Engineering an antibody Fv against a MoaD family protein

The target is a MoaD family protein from Desulfurococcaceae.

Target sequence: MVKVRVKYFLWLADKAGCSLEEILLDNSTLFGLMEHIKASRPKLSKIIESILQGSSEIIVLVNNSSPRTLNLELKDGDEVVLMPPVSGG

Starting Fv, numbered sequentially along each chain: VH: QVQLVQSGAEVKKPGASVKVSCKASGYRFAVYPMHWVRQAPGQGLEWMGYILPLIDLIKYNEKFRGKATMTSDTSASTAYMELSSLRSDDTAVYYCARSHTVVVIFDYWGQGTTVTVSS VL: DIVMTQSPSTLSASVGDRVTITCKASQDIRIALAWYQQKPGKAPKLLISDATNLQSGVPSRFSGSGSGTEFTLTISSLQPDDFATYFCQQVNQEPETFGQGTKLEIK

Structure prediction before any mutation:
């Protein structure tokens, strides 16, 4: 099991109900994290599903790097950022 | 239709520089990482790095740090890669390639730009 | 860096043949592997992601398998359009590295 930090930027924080959370994962992949968020944050469920299907323009970063596979192995203390494609407005 | 159109072939002398462009259309340029991959004659492919234009996030393969400089112009939906201090072993085809954030690897590629460095 | 080793380097085959190409990783990459097809003078084309996920528009005669350190691309019934060079790529960690390629030639 690994503990990761998730940051939600802009309106994603409103939908999540927090701007930052720590999540303890059994499935330590990026996919496992996304499934956890989908289950635990209902207002994000459709957004997470679109990320999982590759149809989302939400930016996902792991330790300030762009992942290219959902099977990316996460480590203790990793930071995952979810950021909308627009800067407000 | 997603399309990546690269600038034309270049012939350069050792010590010169070259800037390759990759113009994107058919998608929101700023939110998808743009990668650069090279292929020397008769050789395999080498990943050089990427830029994520919206936040100007740039990651280099350390092998190419100092050799390659990646930039973008979001208003023109164009990515650039400049190679400096060219040597004959920089002769290669240089591709731009788009990745999606978390689902696919390199789903769309430019046609390639041949850079030839000869004395 | 993770070294990706393909075999064979060259494969001669006839239309209708079943062909397999193997890619071995120097360390465990789970399923973080892609397969590409490249024809002369053309950019690579993505065939398979995450070891087994066939890309949209890719014929079903292509399939991928494997996990960990050994992966296989299979073409179940070779067609004339399939004569090309095939590359695997690991995306488990930076720098993402490619296999040296397998050239599939007409016999």
């Amino acid at each position: 099991m690994v503990k990761v930090r998730v940051k939600y930027f802009l309106w994603l924080a409103d939908k999540a109900g927090c701007s930052l959370e720590e999540i303890l994962l059994d499935n330590s992949t990026l996919f496992g994290l996304m499934e956890h968020i989908k289950a635990s944050r209902p207002k994000l469920s459709k957004i997470i599903e679109s990320i999982l299907q590759g149809s989302s323009e939400i930016i996902v970063l792991v330790n300030n790097s762009s992942p290219r596979t959902l099977n990316l192995e996460l480590k203790d203390g990793d930071e995952v950022v979810l950021m909308p494609p627009v800067s407000g407005g | 239709q997603v399309q990546l159109v690269q600038s034309g072939a270049e012939v350069k002398k050792p010590g010169a520089s070259v800037k390759v462009s990759c113009k994107a259309s058919g998608y929101r340029f700023a939110v998808y990482p743009m990668h650069w991959v090279r292929q020397a004659p008769g050789q395999g492919l080498e990943w050089m790095g990427y830029i994520l234009p919206l936040i100007d996030l740039i990651k280099y393969n350390e092998k190419f740090r100092g050799k390659a400089t990646m930039t973008s112009d979001t208003s023109a939906s164009t990515a650039y890669m400049e190679l400096s201090s060219l040597r004959s072993d920089d002769t290669a085809v240089y591709y731009c390639a788009r990745s999606h954030t978390v689902v696919v690897i390199f789903d769309y590629w430019g046609q390639g730009t041949t850079v030839t460095v000869s004395s | 860096d993770i070294v990706m080793t393909q075999s064979p380097s060259t494969l001669s085959a006839s239309v209708g043949d079943r062909v397999t190409i193997t890619c071995k990783a120097s360390q465990d990459i789970r399923i973080a592997l892609a397969w590409y097809q490249q024809k002369p003078g053309k950019a690579p084309k993505l065939l398979i992601s995450d070891a087994t996920n066939l890309q949209s528009g890719v014929p079903s005669r292509f399939s991928g398998s494997g996990s960990g350190t050994e992966f296989t691309l299979t073409i179940s019934s070779l067609q004339p359009d399939d004569f090309a060079t095939y590359f695997c790529q690991q995306v488990n960690q930076e720098p993402e590295t490619f296999g040296q390629g397998t050239k599939l030639e007409i016999k």

All structures and effects described here are model predictions, untested by experiment.

Trial 1 makes heavy-chain Y32L+H100A+T101V, and the modelled interaction gets much weaker. Heavy-chain Y32 in CDR-H1 originally rests against target E57, while CDR-H3 residues H100 and T101 only graze the target. The variant cannot be placed reliably, so contacts do not reveal which change is responsible.

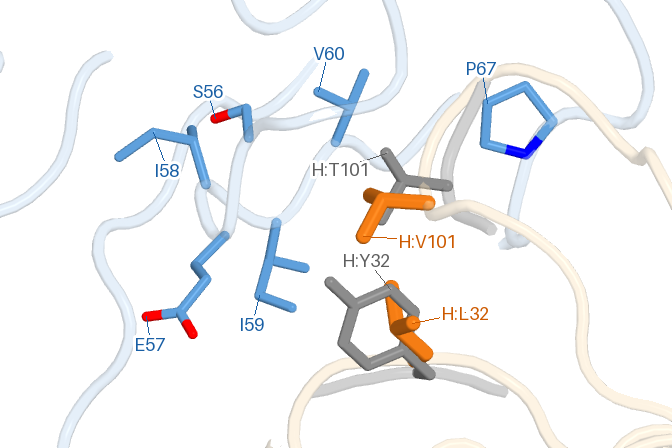
Heavy-chain T101V and Y32L near target S56 to V60 and P67, with old side chains gray, new ones orange and target residues blue. These views use one predicted model apiece and draw its polar contacts as dashes; the text goes by what most predictions agree on, which may be fewer bonds.

Trial 2, heavy-chain R28T, weakens the modelled interaction. The CDR-H1 arginine forms a salt bridge with target E57, where threonine offers only a hydrogen bond. Heavy-chain T101 gains hydrogen bonds, but light-chain R30 loses its salt bridge to target E73. The lost charge pairs probably outweigh the gains.

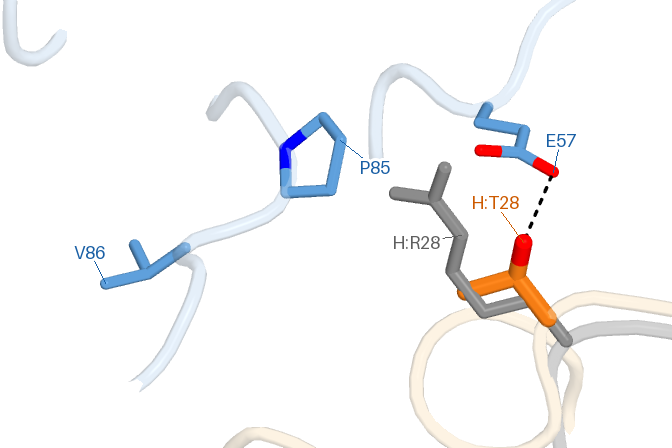
Heavy-chain R28T near target E57, P85 and V86.

With heavy-chain V102I in trial 3, the modelled interaction gets weaker. Both side chains nestle against target I51, V60, P67 and L70, so the contacts leave the result unexplained. This hydrophobic site may lack room for a larger CDR-H3 residue.

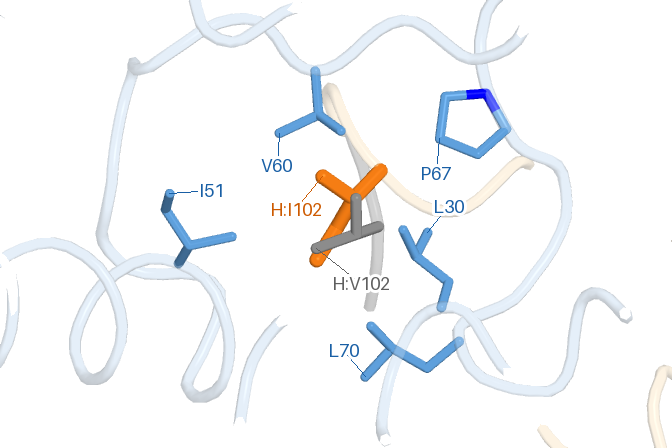
Heavy-chain V102I among target L30, I51, V60, P67 and L70.

Trial 4, heavy-chain Y50G+L54F + light-chain V91P, makes the modelled interaction far weaker. In the current lead's CDR-H2, Y50 hydrogen-bonds to the backbone of target S66, and L54 lies against target I59 and P85. Light-chain V91 brushes target T69. Glycine cannot supply tyrosine's bond, but no dependable structure emerges to separate the effects.

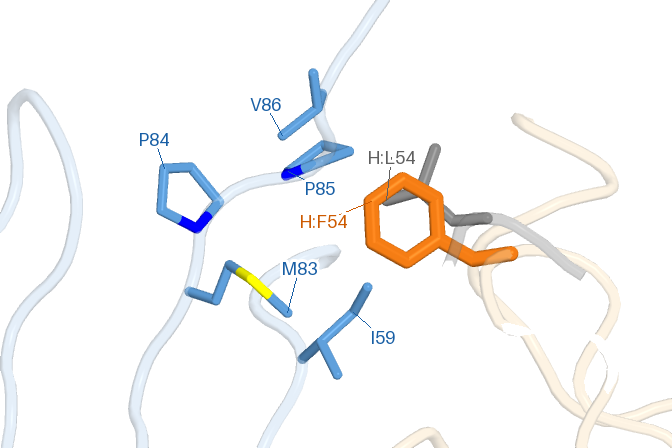
Heavy-chain L54F near target I59 and M83 to V86.

Trial 5 combines heavy-chain K59H+T101L + light-chain D50H, and the modelled interaction weakens sharply. Beforehand, heavy-chain K59 touches target S65 and light-chain D50 hydrogen-bonds to target T69. Histidines may replace these charged residues poorly, though the new arrangement is too uncertain to tell.

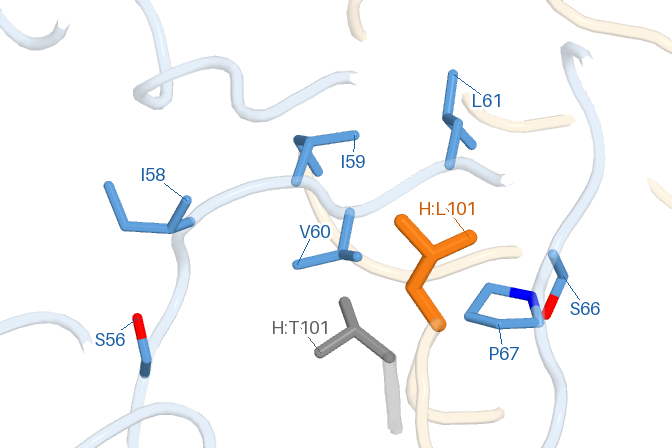
Heavy-chain T101L near target S56, I58, V60, S66 and P67.

In trial 6, heavy-chain R28K+L57I+I105W leaves the modelled interaction much weaker. Heavy-chain R28 and L57 normally meet target E57 and N64 respectively, while heavy-chain I105 has no consistent partner. Two changes are conservative and one adds considerable bulk, but without a reliable complex the cause stays open.

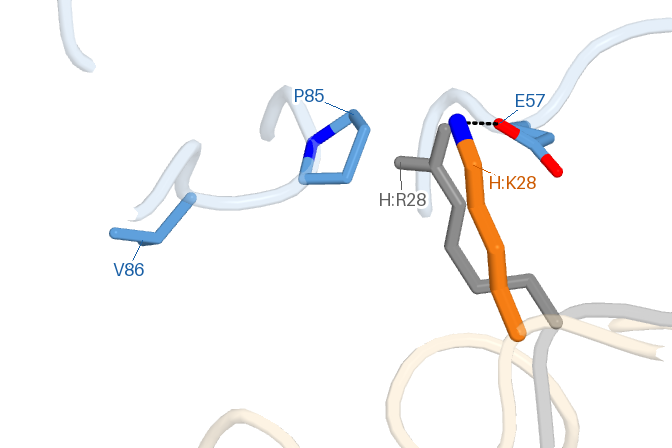
Heavy-chain R28K near target E57, P85 and V86.

Trial 7 introduces heavy-chain L52F+L54F + light-chain E96Y, greatly weakening the modelled interaction. Both leucines originally contact target I59, and the CDR-L3 glutamate pairs with target R68. Crowding and lost charge are plausible causes, although the variant's placement is unresolved.

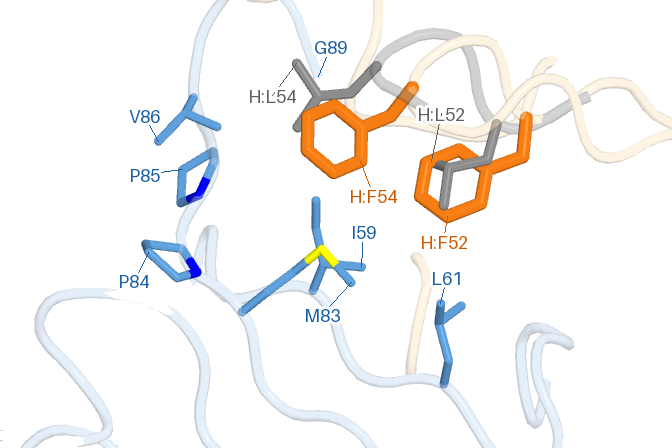
Heavy-chain L52F and L54F near target I59, L61, M83 and P85.

Heavy-chain H100M, in trial 8, gives a weaker modelled interaction. Methionine settles against target G54, which histidine only skims. Closer contact does not explain the decline; perhaps this loop suits a polar neighbour.

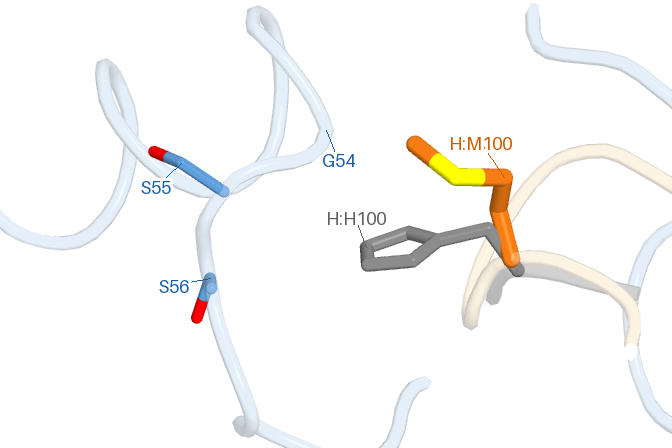
Heavy-chain H100M near target G54, S55 and S56.

Trial 9 makes heavy-chain L54R, and the modelled interaction gets stronger. Arginine keeps the contact with target I59, trades target P85 for M83, and hydrogen-bonds to the backbone of target P84. Its long stem and polar tip seem to suit hydrophobic side chains beside an accessible backbone. Heavy-chain I55 also gains target L61, while heavy-chain L52 leaves target I59. This variant becomes the current lead.

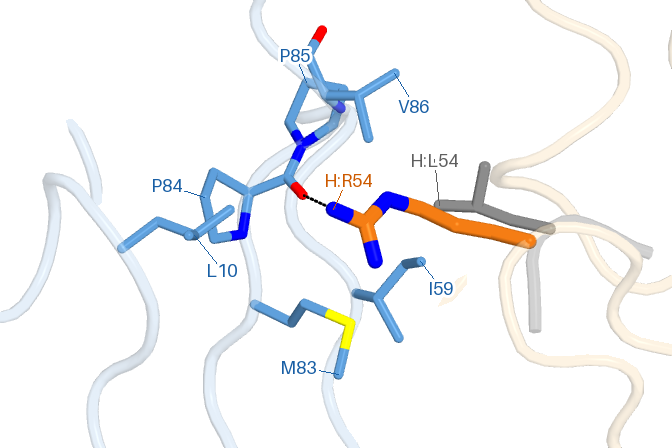
Heavy-chain L54R near target I59, M83, P84 and P85.

Trial 10 adds heavy-chain V103T + light-chain A32L+N92R, and the modelled interaction weakens. Heavy-chain position 103 stays in marginal contact, light-chain position 32 still meets target T69, and light-chain position 92 finds no lasting partner. Heavy-chain V102 loses target I51, a hydrophobic contact whose absence may contribute.

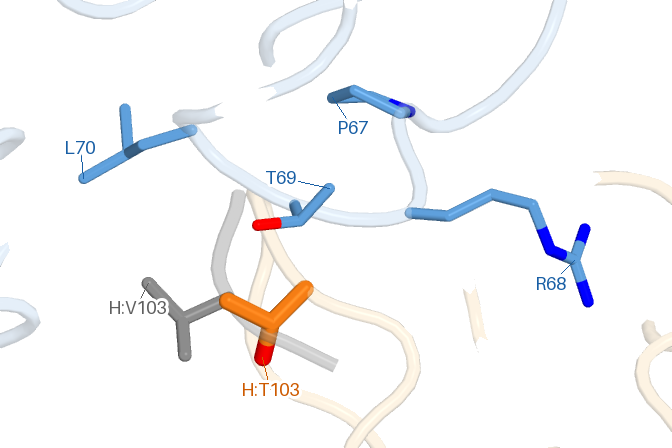
Heavy-chain V103T near target P67 to L70.

After heavy-chain K59R+H100I+V104I in trial 11, the modelled interaction is far weaker. Heavy-chain K59 hydrogen-bonds to target S65, whereas its replacement sits close to the positive target R68. Both isoleucines preserve their predecessors' contacts, but heavy-chain V102 loses target P67. Charge repulsion is a reasonable suspect, though it is not isolated.

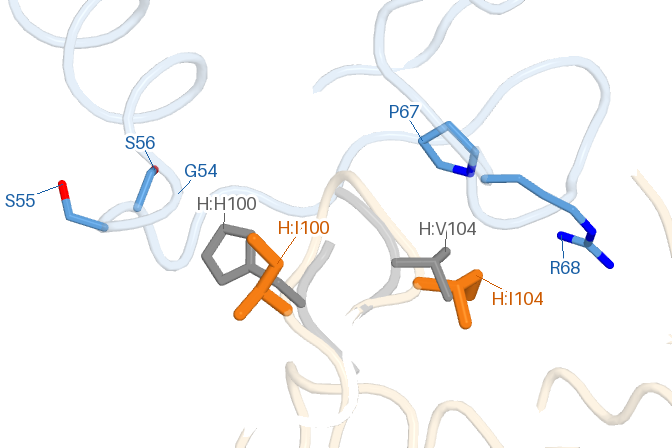
Heavy-chain V104I and H100I near target G54, P67 and R68.

Trial 12 tests light-chain N92R alone, and the modelled interaction gets weaker. Where the CDR-L3 asparagine has no stable contact, arginine merely grazes target T69 and N71 to E73, forming no salt bridge. Heavy-chain R28 also loses target P85. The mechanism is unclear, but this change may account for some of trial 10's decline.

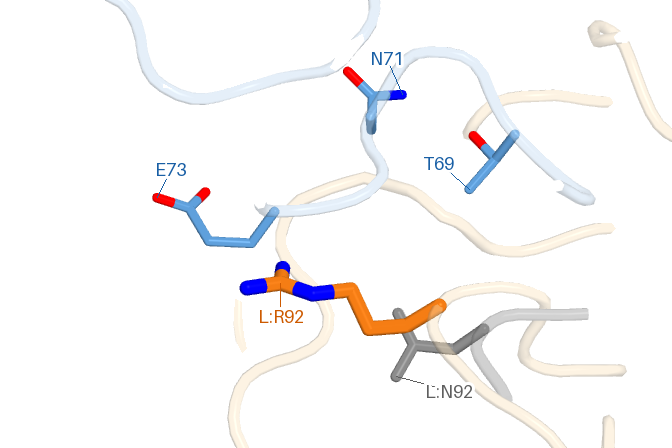
Light-chain N92R near target T69, N71 and E73.

Trial 13 tests heavy-chain V103T alone, and the modelled interaction is essentially unchanged. Valine skims target R68 and L70, while the similarly sized threonine rests on target T69, apparently an even exchange. The current lead keeps valine.

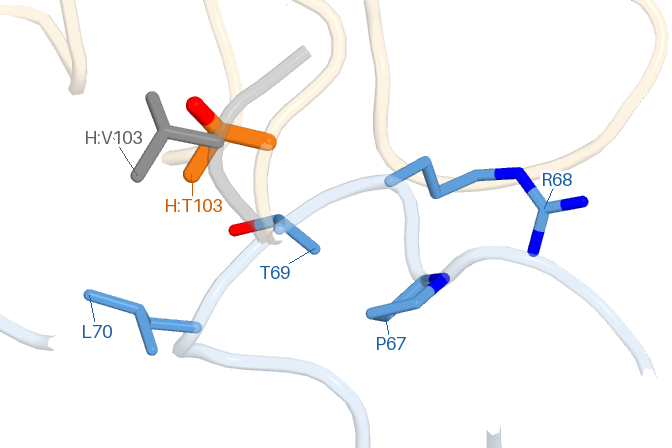
Heavy-chain V103T beside target P67, R68, T69 and L70.

In trial 14, heavy-chain Y50E+R54D+T101L weakens the modelled interaction. Glutamate exchanges tyrosine's bond to target S66 for a salt bridge with target R68. Aspartate hydrogen-bonds to target V86 and S87 instead of P84, and leucine reaches target E57 and I59. However, heavy-chain V31, Y32 and I55 lose packing contacts, and heavy-chain K59 approaches the like-charged target R68. These costs appear to exceed the gains.

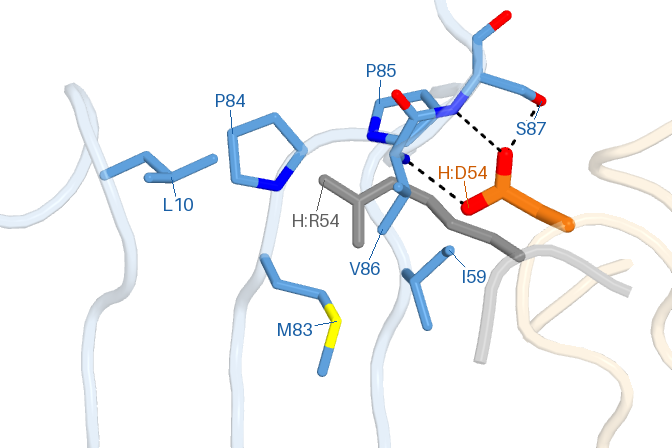
Heavy-chain R54D near target I59 and M83 to S87.

Trial 15 makes heavy-chain R54L+S99L+V103T, and the modelled interaction gets much stronger. The restored heavy-chain L54 gives up the bond to target P84 and lies against target I59, V86 and S87. In CDR-H3, L99 leans on target R68, where serine has no consistent contact. Heavy-chain T103 now touches target I51 and S56 and forms backbone-to-backbone hydrogen bonds with target S55 and S56.

Heavy-chain Y32 also gains a bond to the target S56 backbone, heavy-chain H35 meets target R68, and heavy-chain L57 replaces its neighbour I55 against target L61. Heavy-chain V102 releases target I51, and heavy-chain V104 loses its backbone bond to target R68. Together these shifts suggest that CDR-H3 reseats itself. Since S99L is never tested alone, credit belongs to the combination, which becomes the current lead.

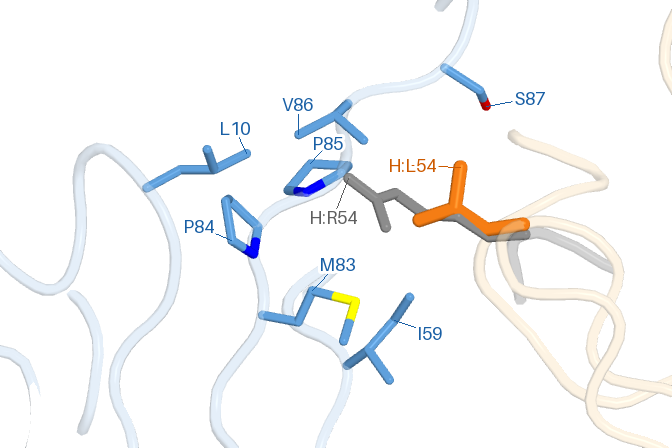
Heavy-chain R54L near target I59 and M83 to S87.

With heavy-chain A30Y in trial 16, the modelled interaction stays about level. The CDR-H1 alanine has no regular partner, and tyrosine only brushes target P85 and V86 while heavy-chain R28 loses target P85. The ring seems to add little and is not kept.

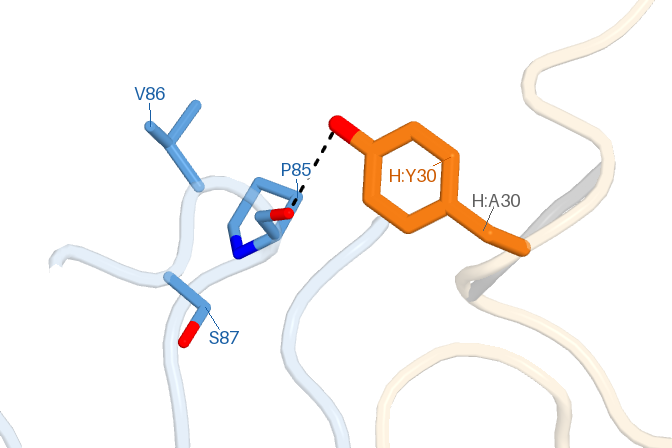
Heavy-chain A30Y near target P85, V86 and S87.

Trial 17, heavy-chain H35E+T101Y + light-chain D50T, makes the modelled interaction much weaker. Glutamate loosens histidine's contact with target R68 without forming a salt bridge, and threonine loses aspartate's hydrogen bond to target T69. Tyrosine turns a glancing contact into packing against target S66 and R68, which apparently cannot compensate.

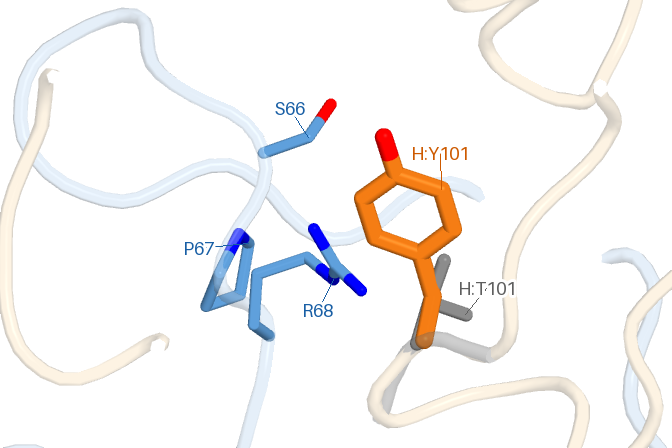
Heavy-chain T101Y near target S66, P67 and R68.

The best design comes from trial 15 and has a far stronger modelled interaction than the start. Because heavy-chain position 54 returns to leucine, its net changes are heavy-chain S99L+V103T.

Final Fv: VH: QVQLVQSGAEVKKPGASVKVSCKASGYRFAVYPMHWVRQAPGQGLEWMGYILPLIDLIKYNEKFRGKATMTSDTSASTAYMELSSLRSDDTAVYYCARLHTVTVIFDYWGQGTTVTVSS VL: DIVMTQSPSTLSASVGDRVTITCKASQDIRIALAWYQQKPGKAPKLLISDATNLQSGVPSRFSGSGSGTEFTLTISSLQPDDFATYFCQQVNQEPETFGQGTKLEIK

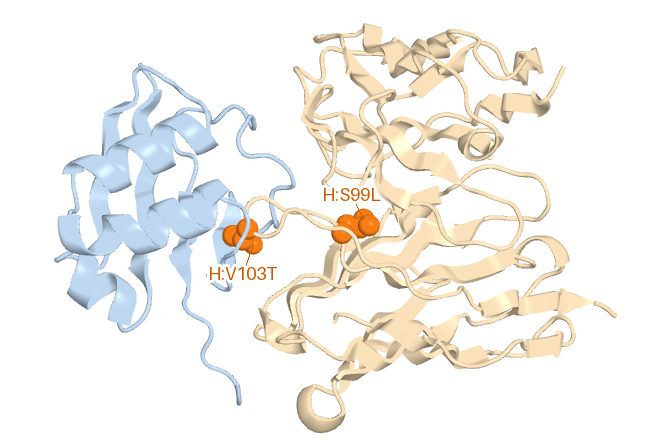
The final complex, with the target pale blue, the binder pale orange and the side chains of heavy-chain S99L+V103T as orange spheres.

Against this target, the predictions favor a CDR-H3 that combines packing with backbone hydrogen bonds to target G54 to S56. That means heavy-chain L99 and T103 together, with the compact hydrophobic heavy-chain V102 against target V60, P67 and L70. Around this loop they favor complementary charges: heavy-chain R28 for target E57, light-chain E96 for target R68, and light-chain R30 for target E73.

The favored design also keeps hydrogen-bonding side chains at heavy-chain Y32, Y50 and K59 and light-chain D50, although these are only changed in combinations. Aliphatic heavy-chain L54, I55 and L57 cover target I59, M83 and L61, with arginine preferred at position 54 alongside the original CDR-H3.

The predictions disfavor heavy-chain R28T, H100M and V102I and light-chain N92R individually. More tentatively, they argue against phenylalanine at heavy-chain position 54, replacing heavy-chain T101, and bringing positive charge close to target R68.